# Editing an antibody Fv against WspC

The starting design is an antibody Fv that sits against a mostly helical surface of WspC, a chemotaxis protein methyltransferase from Pseudomonas. Its heavy chain (HC) supplies most of the contact, with help from the light chain (LC).

Target sequence: MFYWLGLLSEVEGSVAQAQGFYRKALYLQPQHSESLAQLAALLAAQGDSAGARRLQDRAARGANKQGNH

Starting design: VH: QVQLQQSGPRLVRPSQTLSLTCAISGDSVTNSDNVWSWIRQSPSRGLEWLGRTMYRSRWFNDYAVSVKSRITVNPDTSRNQFTLQLNSVTPEDTALYYCARIYLDDDGDYYNYFDYWGQGTLVTVSS VL: QSALTQPASVSGSPGQSITISCTGTSSNIGGGHPVNWYQQHPDKAPKVLLYEATKRASGVSSRFSGSKSGNTASLTISGLQAEDQADYHCSSLTNNGEEVFGGGTKLTVL

Numbering runs sequentially along each chain, and residues without an HC or LC prefix belong to the target. CDR-H2 lies against Phe2, Phe21 and Lys24, CDR-H3 reaches toward Arg23 and Arg54, and both chains meet around Tyr27.

All structures and binding effects here, however believable, are computed rather than measured. Each candidate is compared with the reference, the best design so far, and its edits carry forward only if it becomes the new reference.

## What does HC isoleucine 102 to threonine do?

Predicted affinity decreases. HC Ile102, in CDR-H3, rests against Tyr27, and a smaller, more polar threonine may cover that ring less well. The candidate cannot be placed reliably, so its contacts are unknown.

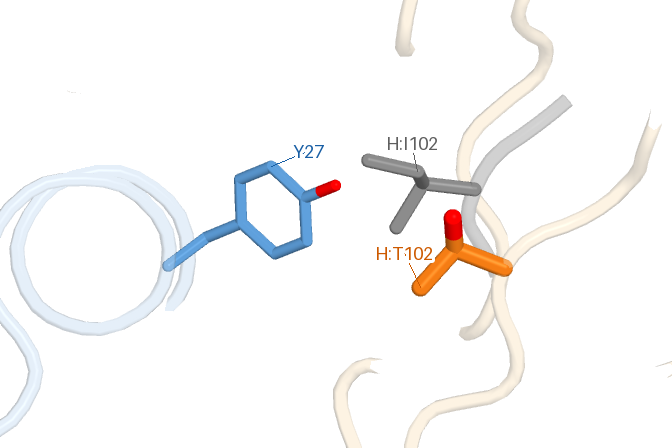
HC isoleucine 102 to threonine beside Tyr27, with the old side chain gray, the new one orange and the target blue. Here and below, any dashes link polar atoms that lie close in one sampled model; the text counts only contacts that most of the models share.

## How does HC aspartate 33 to arginine fare?

It is inferior by the score. HC Asp33, in CDR-H1, has no consistent target contact in this reference, and the arginine version has no trustworthy pose, leaving the result unexplained.

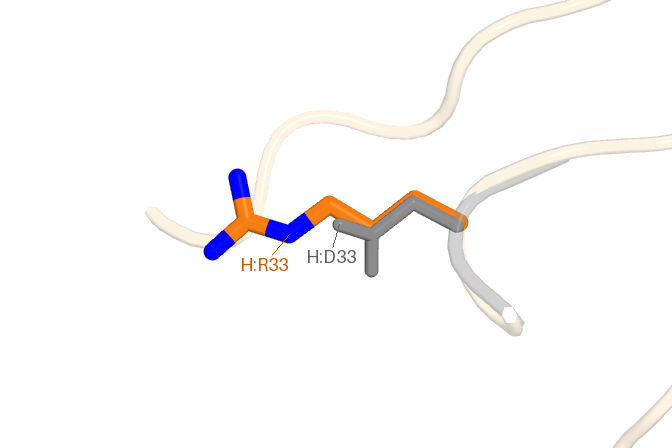
HC aspartate 33 to arginine, with the old binder overlaid on the new pose and no target residue near enough to draw.

## What about HC arginine 56 to isoleucine?

Predicted affinity increases, and this candidate becomes the reference. In CDR-H2, HC Arg56 hydrogen-bonds to Gln17 and lies against Gly20, Phe21 and Lys24. Isoleucine gives up Gln17 but keeps the rest. A compact hydrocarbon probably suits this patch better than a positive charge beside a lysine.

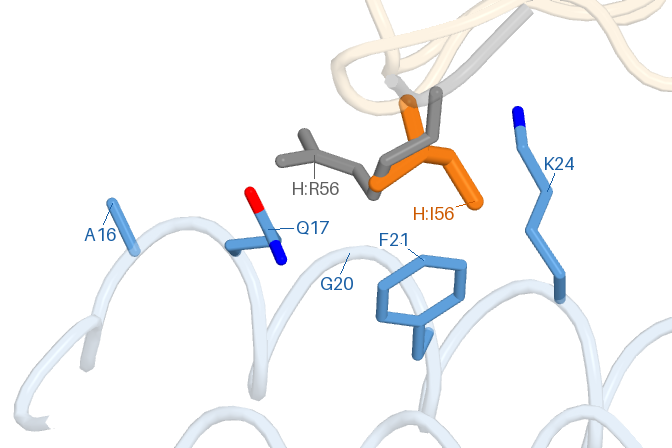
HC arginine 56 to isoleucine among Gln17, Gly20, Phe21 and Lys24.

## What comes of HC tyrosine 110 to isoleucine with LC glycine 30 to alanine?

The pair is about level by the score, so the reference stays. HC Tyr110, in CDR-H3, touches Pro30 and Arg58 and hydrogen-bonds to Gln31; isoleucine meets Leu26 instead. LC position 30, in CDR-L1, makes no lasting contact either way.

Elsewhere, LC Glu52 gains a salt bridge to Arg58 and HC Ile56 reaches Gln17, while HC Asp107 approaches the similarly charged Asp48. Gains and losses may cancel.

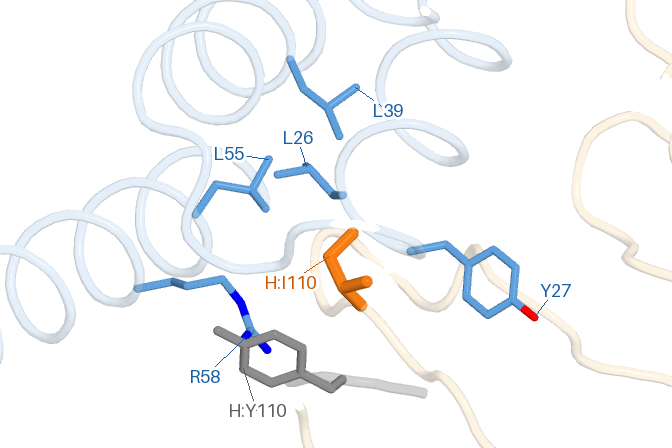
HC tyrosine 110 to isoleucine near Leu26, Tyr27 and Arg58, with the old binder overlaid on the new pose.

## Does HC glycine 108 to leucine change anything?

Predicted affinity holds roughly steady. This CDR-H3 glycine only grazes Arg54, Arg58 and Arg61, and leucine merely brushes Arg54 and Arg58. The added side chain apparently finds little to grip.

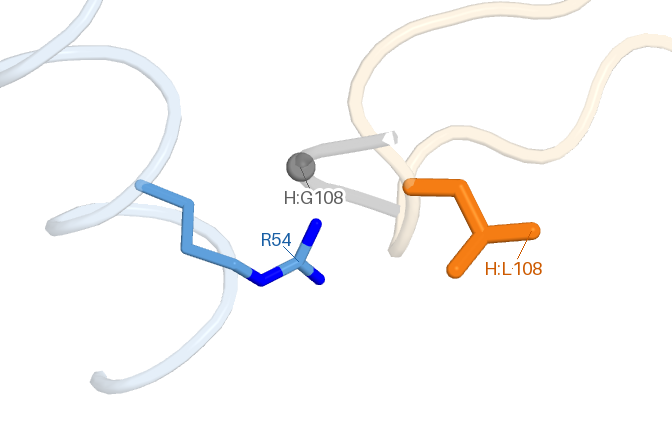
HC glycine 108 to leucine near Arg54, with the old binder overlaid on the new pose.

## How do HC aspartate 33 to arginine and HC tyrosine 110 to methionine fare together?

They are superior by the score, and both enter the reference. HC Asp33, which by now forms a salt bridge with Arg23, gives way to an arginine that lies against Arg23 despite their like charges. HC Met110 keeps the tyrosine's contact with Pro30 but releases Gln31 and Arg58, and HC Ile56 picks up Gln17.

These contacts do not readily explain the gain. The arginine alone is inferior on the starting design and the methionine is untested alone, so neither can take the credit.

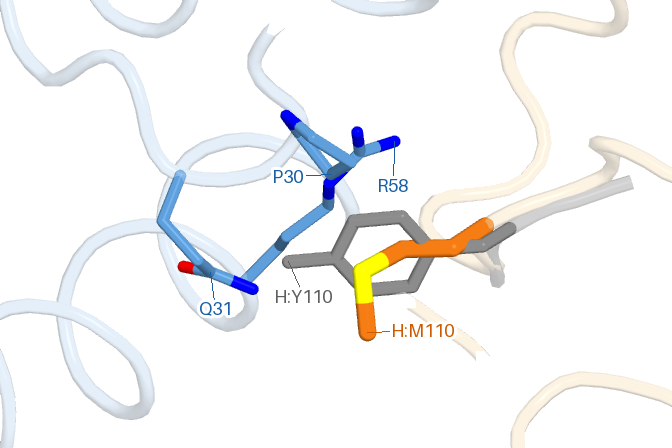
HC tyrosine 110 to methionine beside Pro30, Gln31 and Arg58.

## What happens with HC aspartate 107 to serine?

The candidate roughly ties the reference. In CDR-H3, a salt bridge to Arg54 becomes a backbone hydrogen bond. HC Met110 gains contact with Arg58, while HC Gly108 loses its backbone hydrogen bond to Arg61. The salt bridge seems dispensable, though the aspartate is retained.

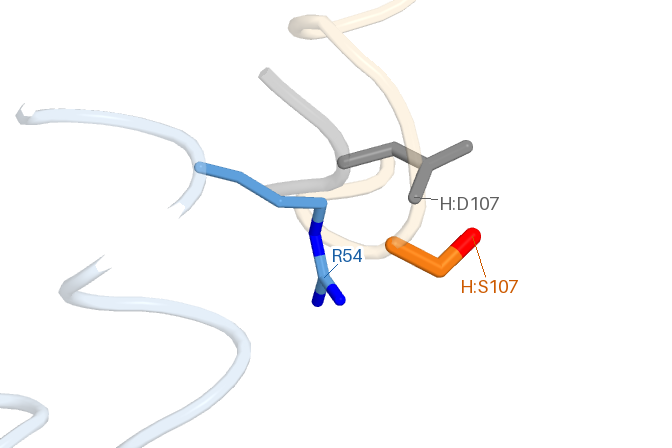
HC aspartate 107 to serine beside Arg54.

## How does HC isoleucine 56 to phenylalanine compare?

It is far inferior by the score. HC Ile56 fits against Gln17, Gly20, Phe21 and Lys24, whereas phenylalanine yields no dependable pose. A rigid ring may be too bulky so close to the helix.

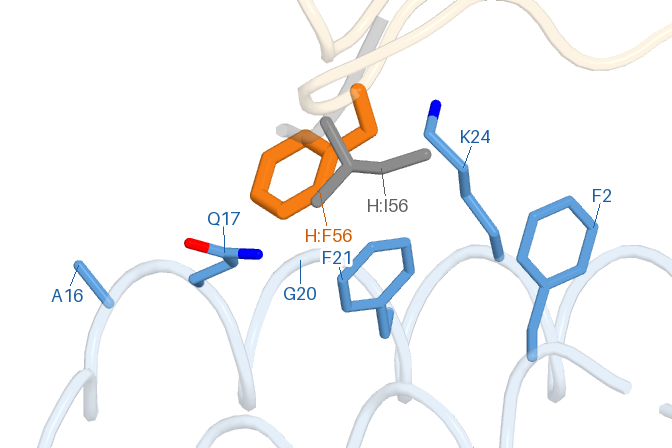
HC isoleucine 56 to phenylalanine among Gln17, Gly20, Phe21 and Lys24.

## What does HC leucine 104 to tyrosine do?

Predicted affinity decreases sharply. HC Leu104, in CDR-H3, nestles against Arg23, Lys24 and Tyr27. Tyrosine leaves Lys24 and adds a hydrogen bond to the Tyr27 backbone. Around it, HC Val35 meets Lys24, HC Met110 shifts from Pro30 to Leu26, and HC Gly108 releases Arg61. The larger ring probably disturbs the fit more than its hydrogen bond repays.

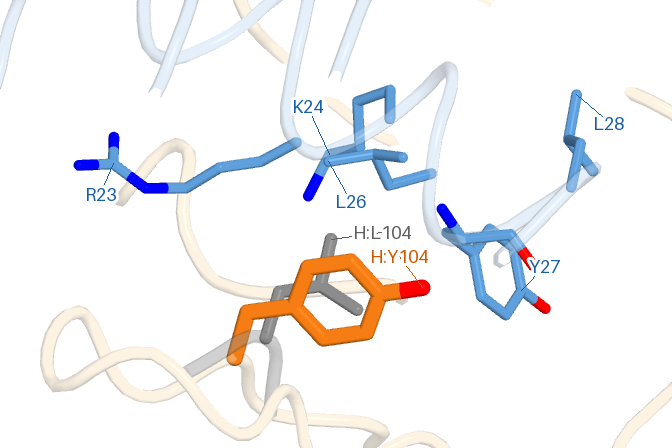
HC leucine 104 to tyrosine among Arg23, Lys24 and Tyr27.

## What about LC leucine 93 to valine?

By the score, valine is inferior. LC Leu93, in CDR-L3, presses against Leu28, which the shorter valine scarcely reaches. HC Ile56 also gains Phe2, and HC Gly108 loses Arg61. Thinner hydrophobic cover for Leu28 is the likely cost.

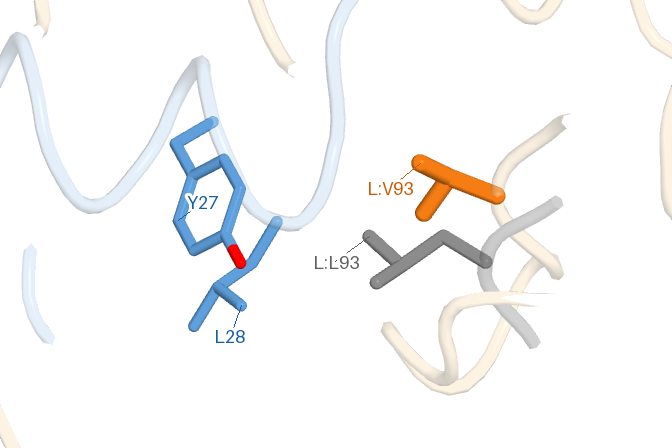
LC leucine 93 to valine beside Tyr27 and Leu28.

## What follows from HC arginine 52 to proline?

Predicted affinity decreases greatly. HC Arg52, in CDR-H2, lies against Tyr27 and hydrogen-bonds to it. Proline cannot donate that bond and may distort the backbone, although the resulting pose is too uncertain to read.

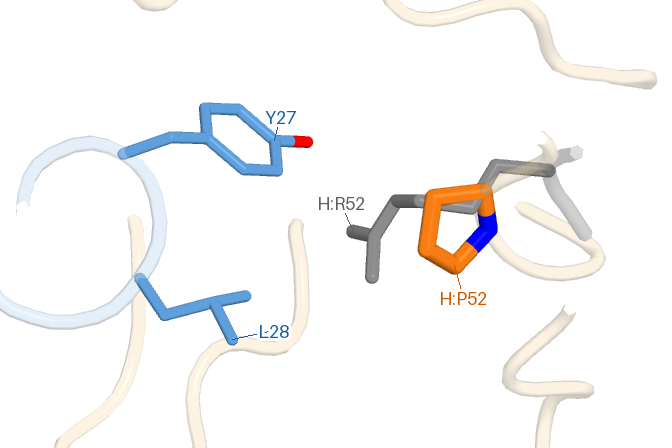
HC arginine 52 to proline near Tyr27 and Leu28.

## How does HC aspartate 106 to tryptophan fare?

This candidate is far inferior by the score. HC Asp106, in CDR-H3, forms a salt bridge with Arg23 and touches Leu43; tryptophan only leans on Arg23. The loop also loses its salt bridge to Arg54 and hydrogen bond to Arg61.

HC Ser57 gains a hydrogen bond to Gln17 and LC Glu52 a salt bridge to Arg58, though LC Lys55 brings like charge near that arginine. The aspartate plausibly anchors the loop.

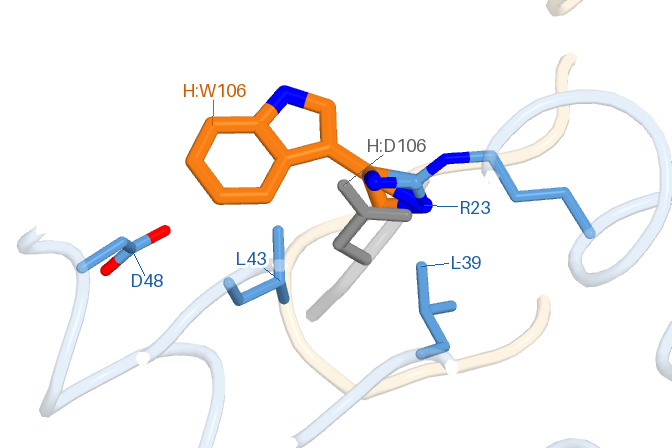
HC aspartate 106 to tryptophan near Arg23, Leu39, Leu43 and Asp48.

## What comes of HC phenylalanine 60 to arginine with HC aspartate 107 to lysine?

Predicted affinity decreases steeply. HC Phe60, in CDR-H2, covers Phe2, Leu5 and Phe21, and arginine loses Leu5. HC Lys107 trades the Arg54 salt bridge for a backbone hydrogen bond, while contacts with Gln17 and Arg61 disappear elsewhere. Charge on a hydrophobic patch and repulsion near Arg54 could both contribute, but their effects cannot be separated.

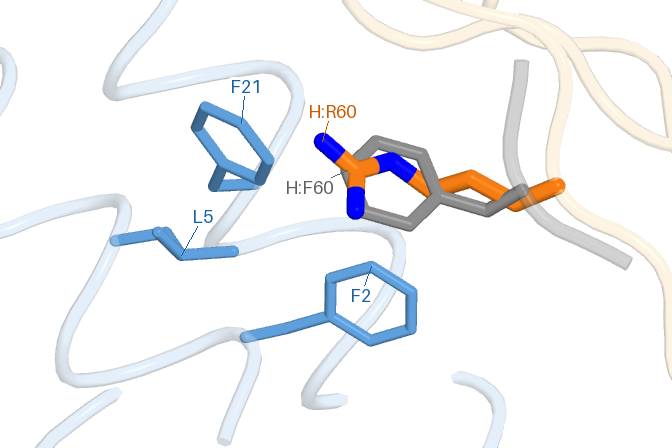
HC phenylalanine 60 to arginine against Phe2, Leu5 and Phe21.

## What happens with HC methionine 54 to aspartate?

Predicted affinity increases, giving a new reference. HC Met54, in CDR-H2, touches Phe2 and Lys24. Aspartate leaves Phe2 and forms a salt bridge with Lys24, as does the framework residue HC Asp62.

Lys24 loses its backbone hydrogen bonds with HC Ser32 and HC Asn34, parts from HC Leu104, and now sits near the positive HC Arg52. Pairing the lysine with carboxylates appears to outweigh those costs.

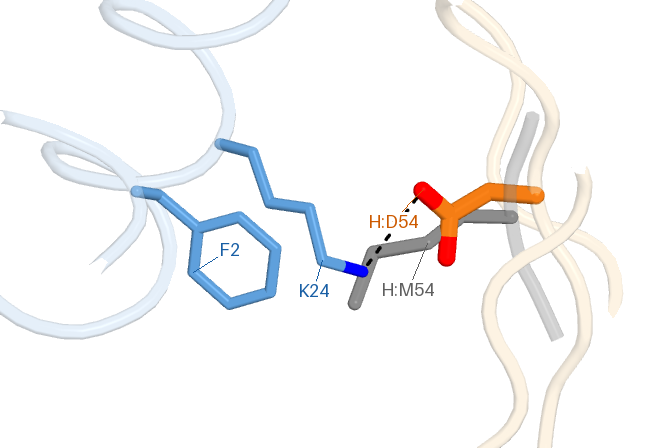
HC methionine 54 to aspartate beside Phe2 and Lys24.

## How does HC phenylalanine 60 to tyrosine compare?

The two are about even by the score, so phenylalanine stays. Tyrosine keeps Phe2 and Phe21 and exchanges Leu5 for Lys24, suggesting that either aromatic ring serves this patch.

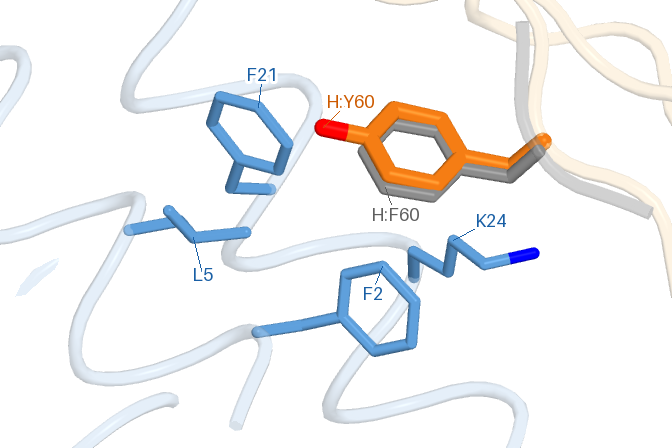
HC phenylalanine 60 to tyrosine among Phe2, Leu5, Phe21 and Lys24.

## Does HC arginine 33 to leucine change anything?

Predicted affinity decreases, and arginine stays. Leucine still touches Arg23 and removes the like-charge pairing, so simple electrostatics cannot explain this. Arginines can stack on one another, which might matter in this reference.

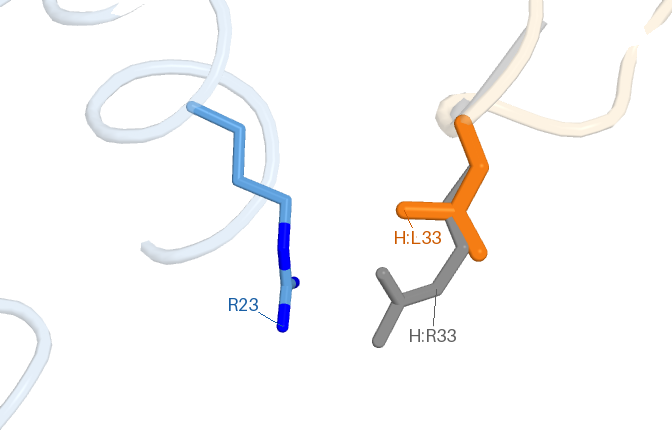
HC arginine 33 to leucine beside Arg23.

## The final design

The best design carries four HC edits: aspartate 33 to arginine, methionine 54 to aspartate, arginine 56 to isoleucine and tyrosine 110 to methionine. It is far superior to the start by the score, and its interface is predicted with moderate confidence.

Final design: VH: QVQLQQSGPRLVRPSQTLSLTCAISGDSVTNSRNVWSWIRQSPSRGLEWLGRTDYISRWFNDYAVSVKSRITVNPDTSRNQFTLQLNSVTPEDTALYYCARIYLDDDGDMYNYFDYWGQGTLVTVSS VL: QSALTQPASVSGSPGQSITISCTGTSSNIGGGHPVNWYQQHPDKAPKVLLYEATKRASGVSSRFSGSKSGNTASLTISGLQAEDQADYHCSSLTNNGEEVFGGGTKLTVL

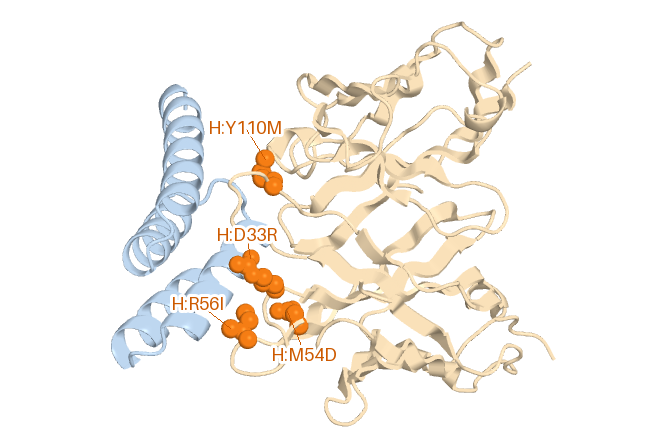
The final complex, with the target pale blue, the binder pale orange and the edited side chains as orange spheres.

## What this target wants from a binder

The predictions favor a snug enclosure for Tyr27 and Leu28, with aliphatic side chains at HC Ile102, HC Leu104 and LC Leu93 and a hydrogen bond from HC Arg52. Around Phe21, they favor compact, hydrophobic HC Ile56 and an aromatic ring at HC position 60.

Acidic side chains are favored at particular sites: HC Asp54 against Lys24 and HC Asp106 against Arg23. HC Arg33 and HC Met110 are supported as a pair, while HC positions 107 and 108 tolerate serine and leucine respectively.

The predictions argue against large rings at HC positions 56, 104 and 106, smaller side chains at HC position 102 or LC position 93, proline at HC position 52, and positive charges at HC positions 60 and 107 together.